An isoleucine stands out from a strand of the target, offering a branched, greasy side chain for a binder to cover. The target is the C-CAP/cofactor C-like domain of adenylyl cyclase-associated protein from Schizosaccharomyces pombe, and our binder is a 120-residue nanobody.

Target sequence: PPRIELENTKWFVENQVDNHSIVLDSVELNHSVQIFGCSNCTIIIKGKLNTVSMSNCKRTSVVVDTLVAAFDIAKCSNFGCQVMNHVPMIVIDQCDGGSIYLSKSSLSSEVVTSKSTSLNINVPNEEGDYAERAV

Starting nanobody: QVQLQESGGGLVQPGGSLRLSCAASGFTFGNVIMSWVRQAPGEGREWVSSIFAPKGTEFYAKSVKGRFTIARDNVKNTLYLLMDSLKSDDTAVYYCAKLSMEPGLFKLSWGQGTQVTVSS

Co-folded model of the target and the binder:
Amino acid sequence: PPRIELENTKWFVENQVDNHSIVLDSVELNHSVQIFGCSNCTIIIKGKLNTVSMSNCKRTSVVVDTLVAAFDIAKCSNFGCQVMNHVPMIVIDQCDGGSIYLSKSSLSSEVVTSKSTSLNINVPNEEGDYAERAV
Amino acid sequence: QVQLQESGGGLVQPGGSLRLSCAASGFTFGNVIMSWVRQAPGEGREWVSSIFAPKGTEFYAKSVKGRFTIARDNVKNTLYLLMDSLKSDDTAVYYCAKLSMEPGLFKLSWGQGTQVTVSS
Repeated sequence: PPRIELENTKWFVENQVDNHSIVLDSVELNHSVQIFGCSNCTIIIKGKLNTVSMSNCKRTSVVVDTLVAAFDIAKCSNFGCQVMNHVPMIVIDQCDGGSIYLSKSSLSSEVVTSKSTSLNINVPNEEGDYAERAV
Repeated sequence: QVQLQESGGGLVQPGGSLRLSCAASGFTFGNVIMSWVRQAPGEGREWVSSIFAPKGTEFYAKSVKGRFTIARDNVKNTLYLLMDSLKSDDTAVYYCAKLSMEPGLFKLSWGQGTQVTVSS
């Protein structure tokens, strides 16, 4: 069933469909976010937190502010990800189609992929425009 | 066709305030991130602030947090940047930018820029 709720230190964003109004703006450093089974959604995560995990989603976009550890993306198709401040590591596994927009402070971020196709990593240049780098 | 037109720049003393505007046409403030980005002489572009237009969720770079406020008016299709406690380091051309949040169509569009100069 669909839900958006915090249990202890983990936010669950589950089984959302056609929802472009999902905003998590009360996250804390020890929190994590688990996004599961979403379709055609936009999810905005404001603040600094530990990790974000997205799995089994399609046509779903996520905006993250700052992560301490990692952003894991698994078994997703046609996803989008925008990093506003900083994410040290992005792990993409078993995905088909996705675009990642890194921040200037995340140019050194490690992006690790496996069993995935049609991924585009976009990095800002000195003019502020995004230049696509194939994975 | 997406068009972004900045205005409101000018010369101001340290400690002063300015309000920048960005009139948008060719799209409505829907599933988009609207941003202010600045470029000081001889430097690359530096992200300043962003707002998720539908819900008004705001993001700020460390260098401006607490001094700048981003806002938007969805009826007037206009983005604002209220700049307080201005410092010489804030001198730059300020650009308005749009990022579409449609999966597979993440596209960045830029305005022409407005000059902000902070000097005594």

That isoleucine is Ile44, and the nanobody's CDR2 loop meets it with Phe52, Thr57 and Phe59. Numbering runs sequentially along each chain, without an antibody scheme. Every structure and outcome here is a computational estimate, and none has been measured. We compare each variant with the parent sequence, meaning the best design so far, and all mutations are in the binder.

Q: Phe59 in CDR2 lies across the target's Ile44, Lys46, Val63, Asp65 and Met84. Does F59L hurt predicted binding?

A: Yes, severely, so we keep the parent sequence. The variant has no reliable modelled placement, which leaves no new contacts to inspect. Leucine is hydrophobic too, but it may be too small to span the patch that the ring covers.

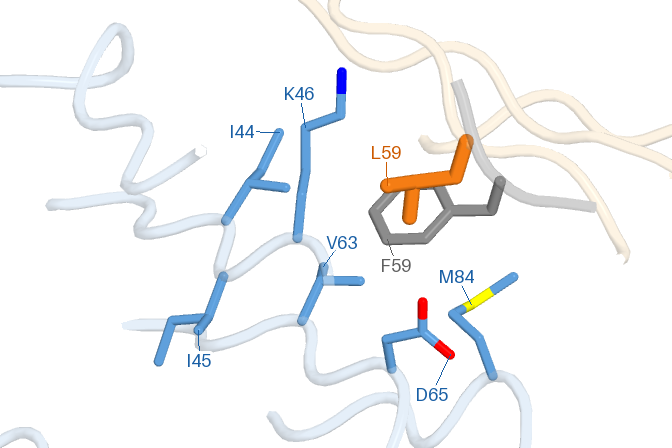
F59L, with the old side chain in gray, the new one in orange, and target residues including Ile44, Lys46 and Met84 in blue. Only one of the repeated predictions is pictured each time, with dashes for its possible hydrogen bonds; some don't hold up in repeat predictions, and the text doesn't count them.

Q: Leu108 in CDR3 rests against the target's Tyr130. Should L108V go into an affinity-maturation round?

A: No; it is predicted to undermine binding. Valine makes no consistent contact with the target, and among other shifts, binder Leu99 leaves target Gln82. Being one carbon shorter, valine probably cannot reach the tyrosine.

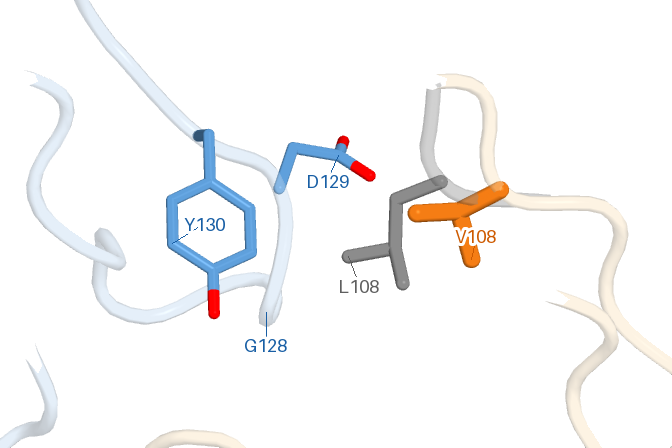
L108V beside the target's Gly128, Asp129 and Tyr130.

Q: Phe52 in CDR2 covers the target's Thr42 and Ile44. Would F52M be expected to raise or lower binding?

A: Lower it, most likely, and by a lot. No trustworthy arrangement of the complex emerges. A flexible methionine is plausibly a poor substitute for a flat, rigid ring on this strand.

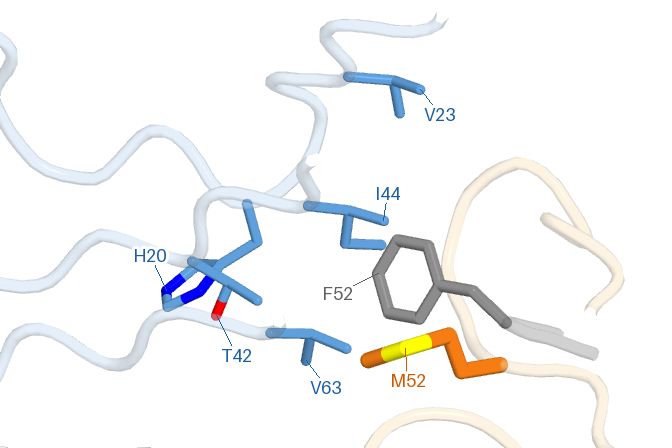
F52M with nearby target residues, including Thr42 and Ile44.

Q: Met101 in CDR3 touches target Val63, and its backbone hydrogen-bonds to target Ser61. Does M101L hurt predicted binding?

A: No, it helps greatly, and M101L enters the parent sequence. Leucine makes the same contacts, so these alone do not explain the gain. Perhaps its branched, less flexible side chain fits against Val63 while giving up less freedom of motion.

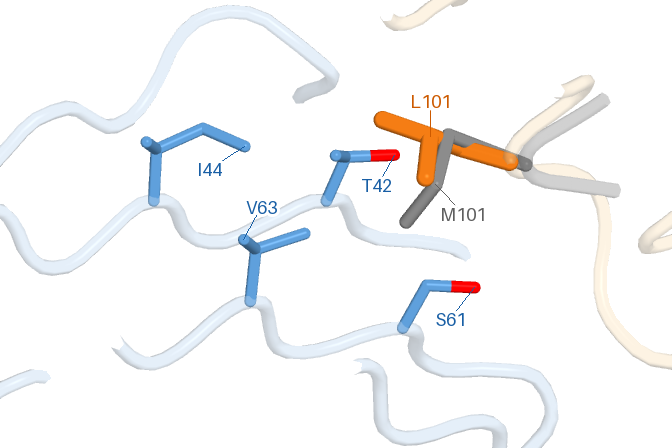
M101L among the target's Thr42, Ile44, Ser61 and Val63.

Q: Binder Phe52 now touches the target's Val23 as well as Thr42 and Ile44. Should F52Y be carried forward?

A: Yes; it seems to boost predicted binding slightly, and it joins the parent sequence. The ring stays on Thr42 and Ile44, and tyrosine adds a hydrogen bond to the backbone of target His20. That bond may supply the small gain, although binder Asn31 stops packing against Thr42.

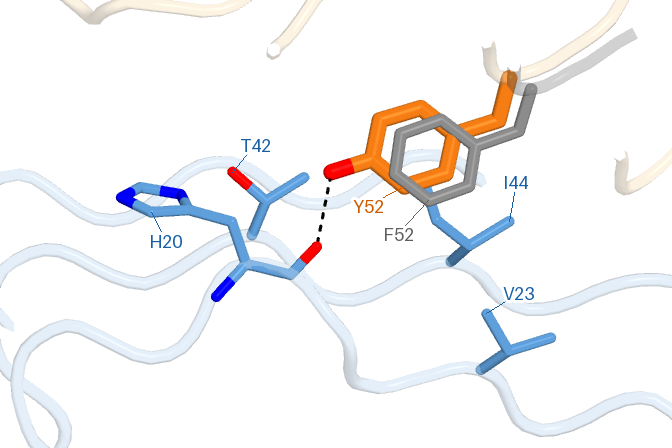
F52Y with the target's His20, Val23, Thr42 and Ile44.

Q: Pro103 in CDR3 sits against the target's Arg59 and Thr60. Would we expect P103G to raise or lower binding?

A: Neither; predicted binding is about the same, and proline stays. Glycine only grazes the target's Asn40, Arg59 and Asn78, while contacts elsewhere come and go. The proline ring is apparently dispensable.

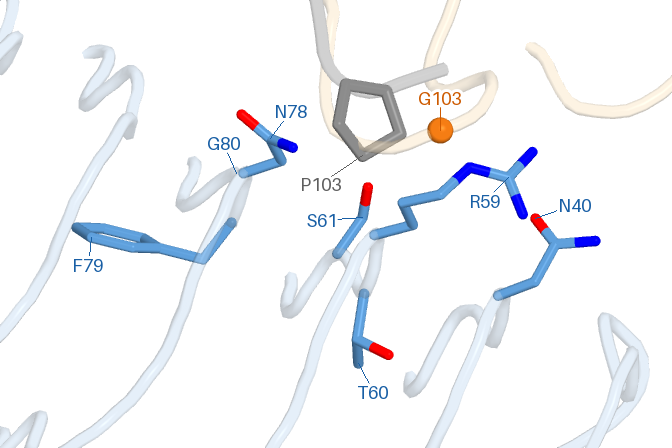
P103G near target residues including Asn40, Arg59, Thr60 and Asn78.

Q: Glu58 in CDR2 hydrogen-bonds through its backbone to target Lys46. Does E58P hurt binding in the model?

A: No, modelled binding is essentially unchanged, and the parent sequence stands. Proline keeps the backbone bond. An interaction made by the main chain presumably has little need of glutamate's charge.

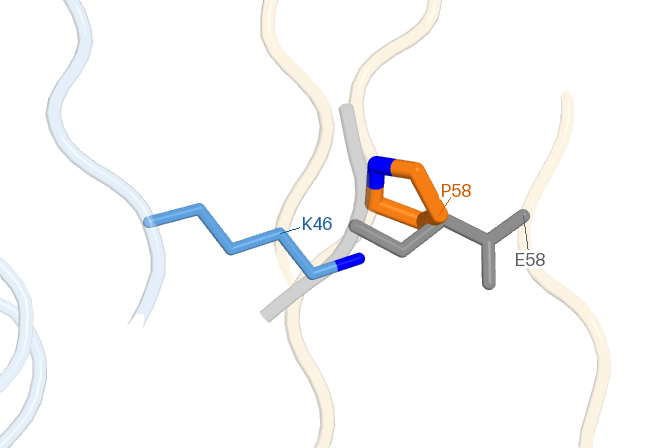
E58P next to the target's Lys46.

Q: Binder Leu101 holds target Ser61 by a backbone hydrogen bond and leans on target Val63. With Tyr52 now in the binder, should the reversal L101M be adopted?

A: No; it is expected to weaken binding. Methionine retains both contacts, though binder Phe106 slips off Ser61. Leucine is thus preferred in both backgrounds, possibly because its shape fits more snugly.

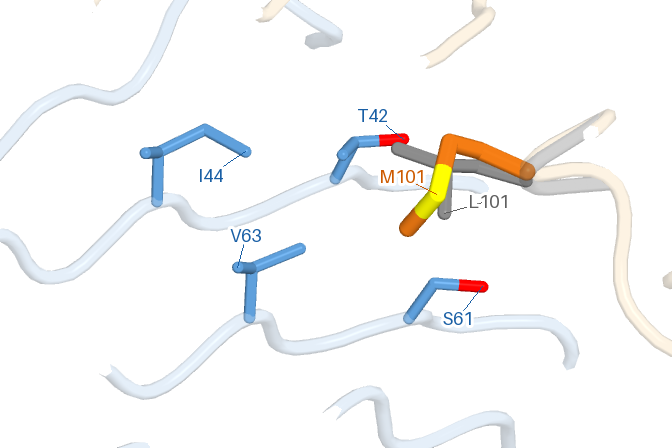
L101M among the target's Thr42, Ile44, Ser61 and Val63.

Q: Return to binder Pro103, against the target's Arg59 and Thr60. Would P103V be expected to raise or lower binding?

A: Neither; it would likely leave binding unchanged, so we do not carry it forward. Valine touches the target's Arg59 and Asn78. One compact, nonpolar side chain seems to serve about as well as another.

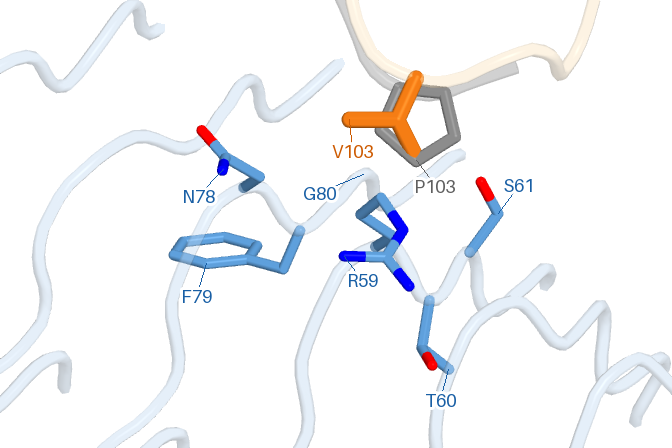
P103V with target residues including Arg59, Thr60 and Asn78.

Q: Binder Tyr52 covers the target's Thr42 and Ile44 and bonds to the backbone of its His20. Does Y52N hurt predicted binding?

A: Yes, badly, and the nanobody can no longer be placed with confidence. Asparagine can form hydrogen bonds, but it lacks the broad ring that probably matters most over Ile44.

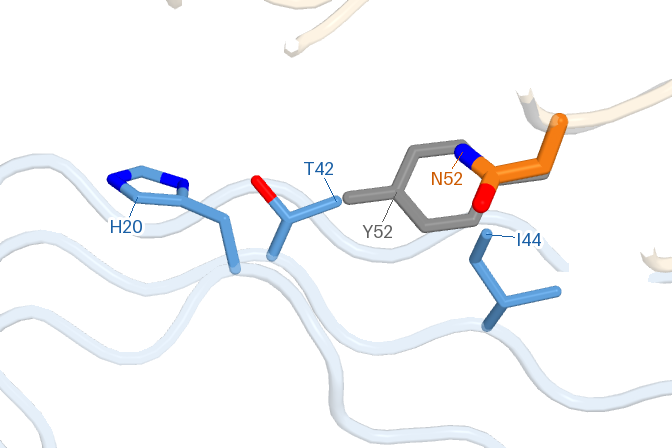
Y52N beside the target's His20, Thr42 and Ile44.

Q: Asn31 in CDR1 touches target His20 and hydrogen-bonds to target Thr42. Does N31S belong in a maturation round?

A: It is optional; predicted binding seems unaffected, and the parent sequence keeps asparagine. Serine hydrogen-bonds to both residues and nestles against Thr42, while binder Phe106 loses its contact with target Ser61 and its bond to target Tyr101. Gains and losses may cancel.

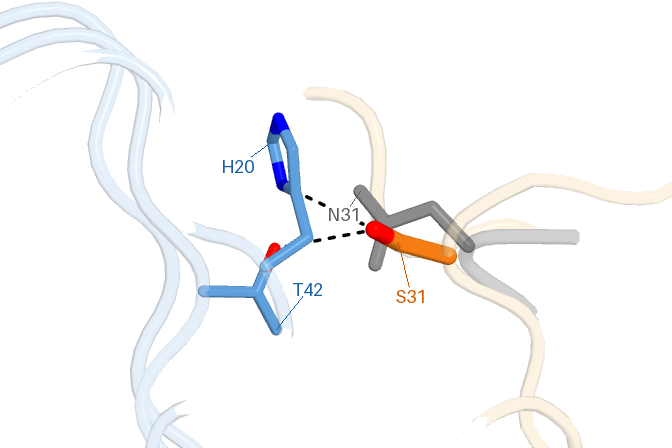
N31S with the target's His20 and Thr42.

Q: In the present parent sequence, binder Phe59 contacts the target's Ile44, Lys46, Asp65 and Met84. Would F59L be expected to raise or lower binding in this background?

A: Lower it, most likely. This time we can inspect the complex: leucine reaches Ile44 and Lys46 but misses Asp65 and Met84. The binder's framework Arg45 also lets go of the target's Glu126 and Glu127. This supports the idea that the patch needs the width of a ring.

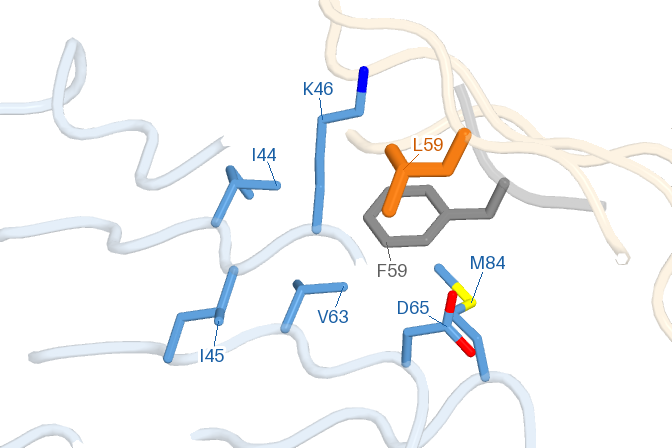
F59L with target residues including Ile44, Lys46, Asp65 and Met84.

Q: Binder Pro103 still rests on the target's Arg59 and Thr60. Does P103Q hurt predicted binding?

A: Yes, it does. Glutamine keeps only Arg59, and binder Leu101 loses target Val63. Glycine sheds that same Val63 contact without penalty, so the loss is an incomplete explanation. A longer, polar side chain may simply be harder to accommodate here.

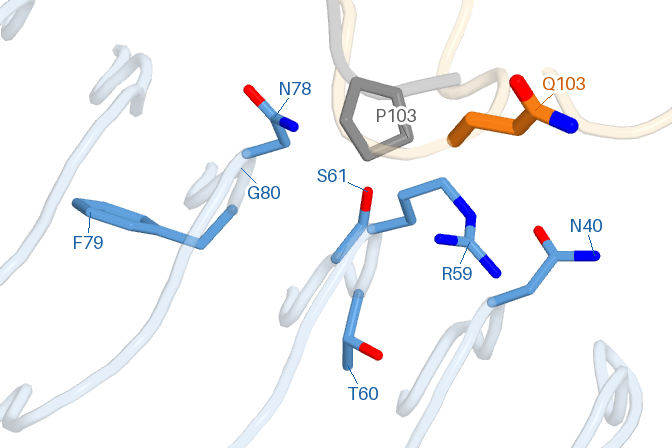
P103Q near target residues including Arg59, Thr60 and Ser61.

Q: Consider binder Tyr52 again, lying over target Thr42 and Ile44 and bonded to the backbone of target His20. Should Y52M go forward?

A: No; it is predicted to undermine binding sharply. Methionine touches the target's Ile44 and Val63 but gives up Thr42 and the hydrogen bond. Since phenylalanine does nearly as well as tyrosine without that bond, the missing ring is the likelier cause.

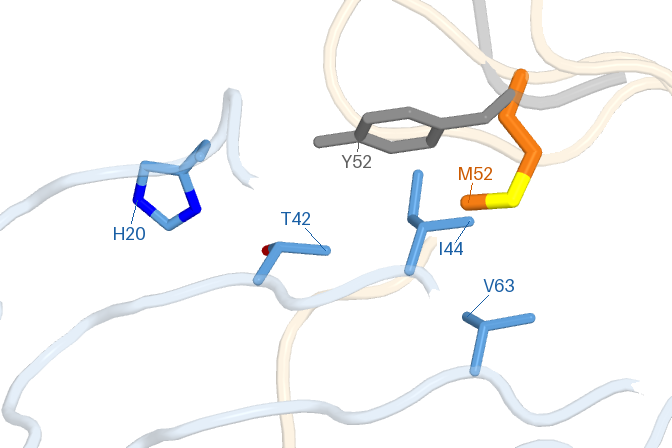
Y52M with the target's His20, Thr42, Ile44 and Val63.

Q: Binder Asn31 meets target His20 and bonds to target Thr42. Relative to the parent sequence, would N31R raise or lower predicted binding?

A: Neither, most likely, and asparagine stays. Arginine keeps both contacts and adds hydrogen bonds to the target's Asn40 and the backbones of its Cys41 and Arg59. The cost of ordering and dehydrating a long charged side chain, together with contacts lost elsewhere, may offset those bonds.

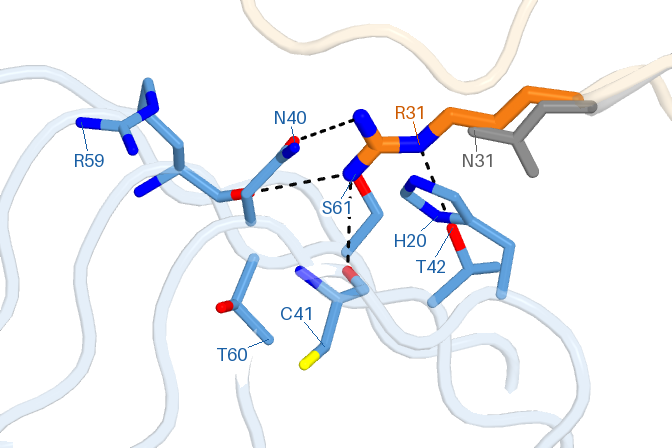
N31R among target residues including His20, Asn40, Cys41, Thr42 and Arg59.

Q: Binder Glu58 contacts target Lys46 through a backbone hydrogen bond. Does E58W hurt computed binding?

A: No, it is essentially unchanged, and we keep glutamate. Tryptophan lies against Lys46 in place of the bond. With such different residues performing alike, this side chain probably contributes little.

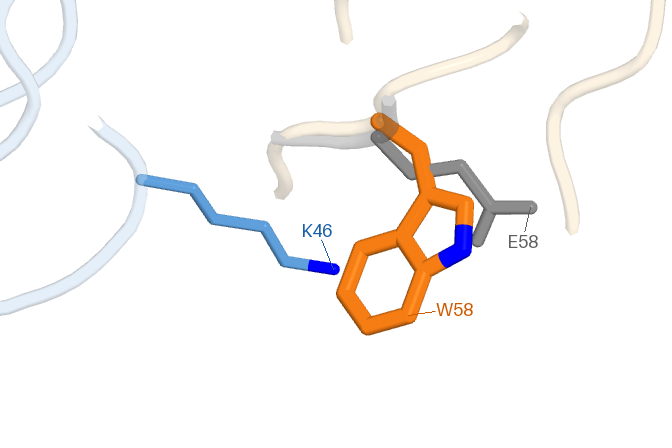
E58W next to the target's Lys46.

Q: Lys55 in CDR2 lies along the target's Ser21 and Val23. Should K55L go into a maturation round?

A: No; it seems to weaken modelled binding. Leucine touches the same residues, so the local contacts offer no explanation. Farther off, binder Arg45 rearranges its bonds and binder Trp110 leaves target Gly128. Lysine's length or charge may suit this partly polar spot better.

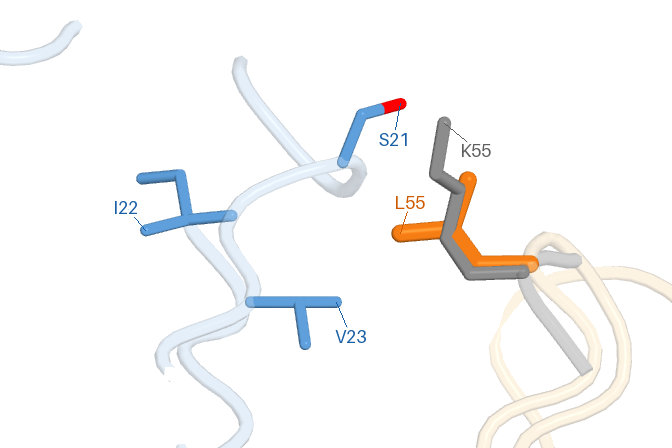
K55L beside the target's Ser21, Ile22 and Val23.

Q: Leu99 in CDR3 touches target Gln82. Would L99M be expected to raise or lower binding?

A: Raise it, most likely, and L99M enters the parent sequence. Methionine keeps Gln82 and also reaches the target's Tyr101 and Tyr130. Its longer chain and polarizable sulfur suit aromatic neighbors, which plausibly accounts for the gain.

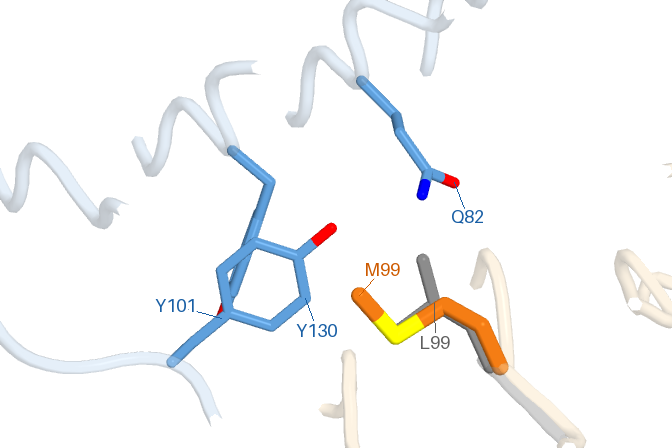
L99M with the target's Gln82, Tyr101 and Tyr130.

Q: Glu102 in CDR3 forms a salt bridge with target Arg59. Does E102P hurt predicted binding?

A: Yes, it hurts, so glutamate stays. The salt bridge disappears, and proline's backbone bonds to target Ser61 while binder Leu101 loses its own bond there. Binder Met99 also leaves target Tyr101. Both the lost charge pair and a reshaped loop could contribute.

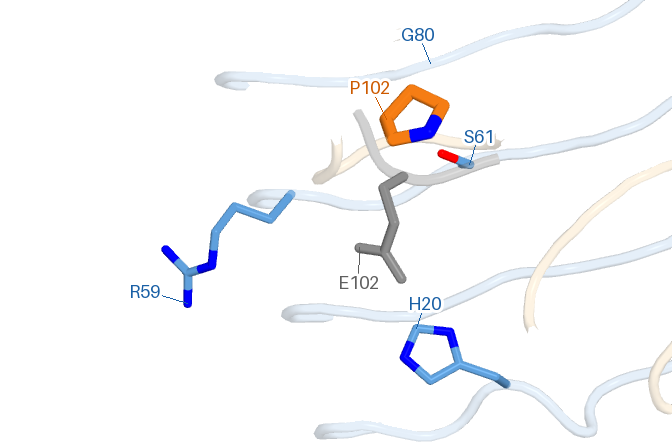
E102P near the target's His20, Arg59, Ser61 and Gly80.

The best design overall carries F52Y/L99M/M101L. It is predicted to bind far better than the starting nanobody, and its interface is modelled with confidence.

Final nanobody: QVQLQESGGGLVQPGGSLRLSCAASGFTFGNVIMSWVRQAPGEGREWVSSIYAPKGTEFYAKSVKGRFTIARDNVKNTLYLLMDSLKSDDTAVYYCAKMSLEPGLFKLSWGQGTQVTVSS

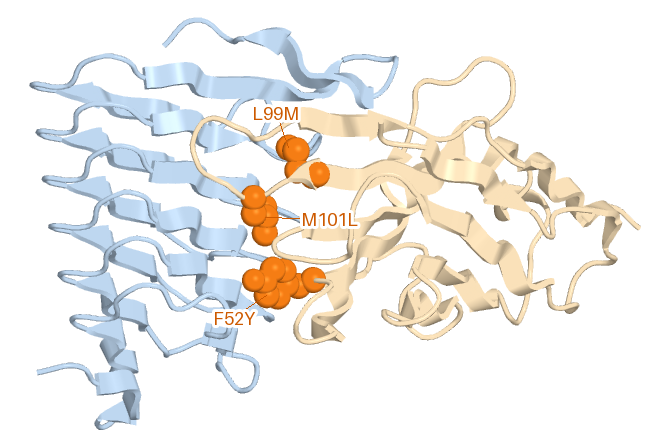
The whole final complex, with the target in pale blue, the binder in pale orange, and the side chains of F52Y/L99M/M101L as orange spheres.

So what does this target want from a binder? The predictions favor aromatic rings at binder positions 52 and 59, both against target Ile44. Tyrosine has a slight edge at 52, where it reaches the backbone of target His20, and phenylalanine at 59 spans the patch out to target Met84.

In CDR3, they favor hydrophobic side chains matched to each spot: leucine at 101 against target Val63, methionine at 99 reaching the target's Tyr101 and Tyr130, and leucine at 108 on that same Tyr130. They also favor keeping the binder's Lys55, and its Glu102 opposite target Arg59. The binder's Arg45, Trp47, Phe106 and Trp110 contact the target too, but no variant tests them.

Binder positions 31 and 58 tolerate the substitutions tried, and 103 accepts compact residues. The predictions argue against giving up either aromatic ring, shortening 108, or placing methionine at 101, leucine at 55, proline at 102 or glutamine at 103.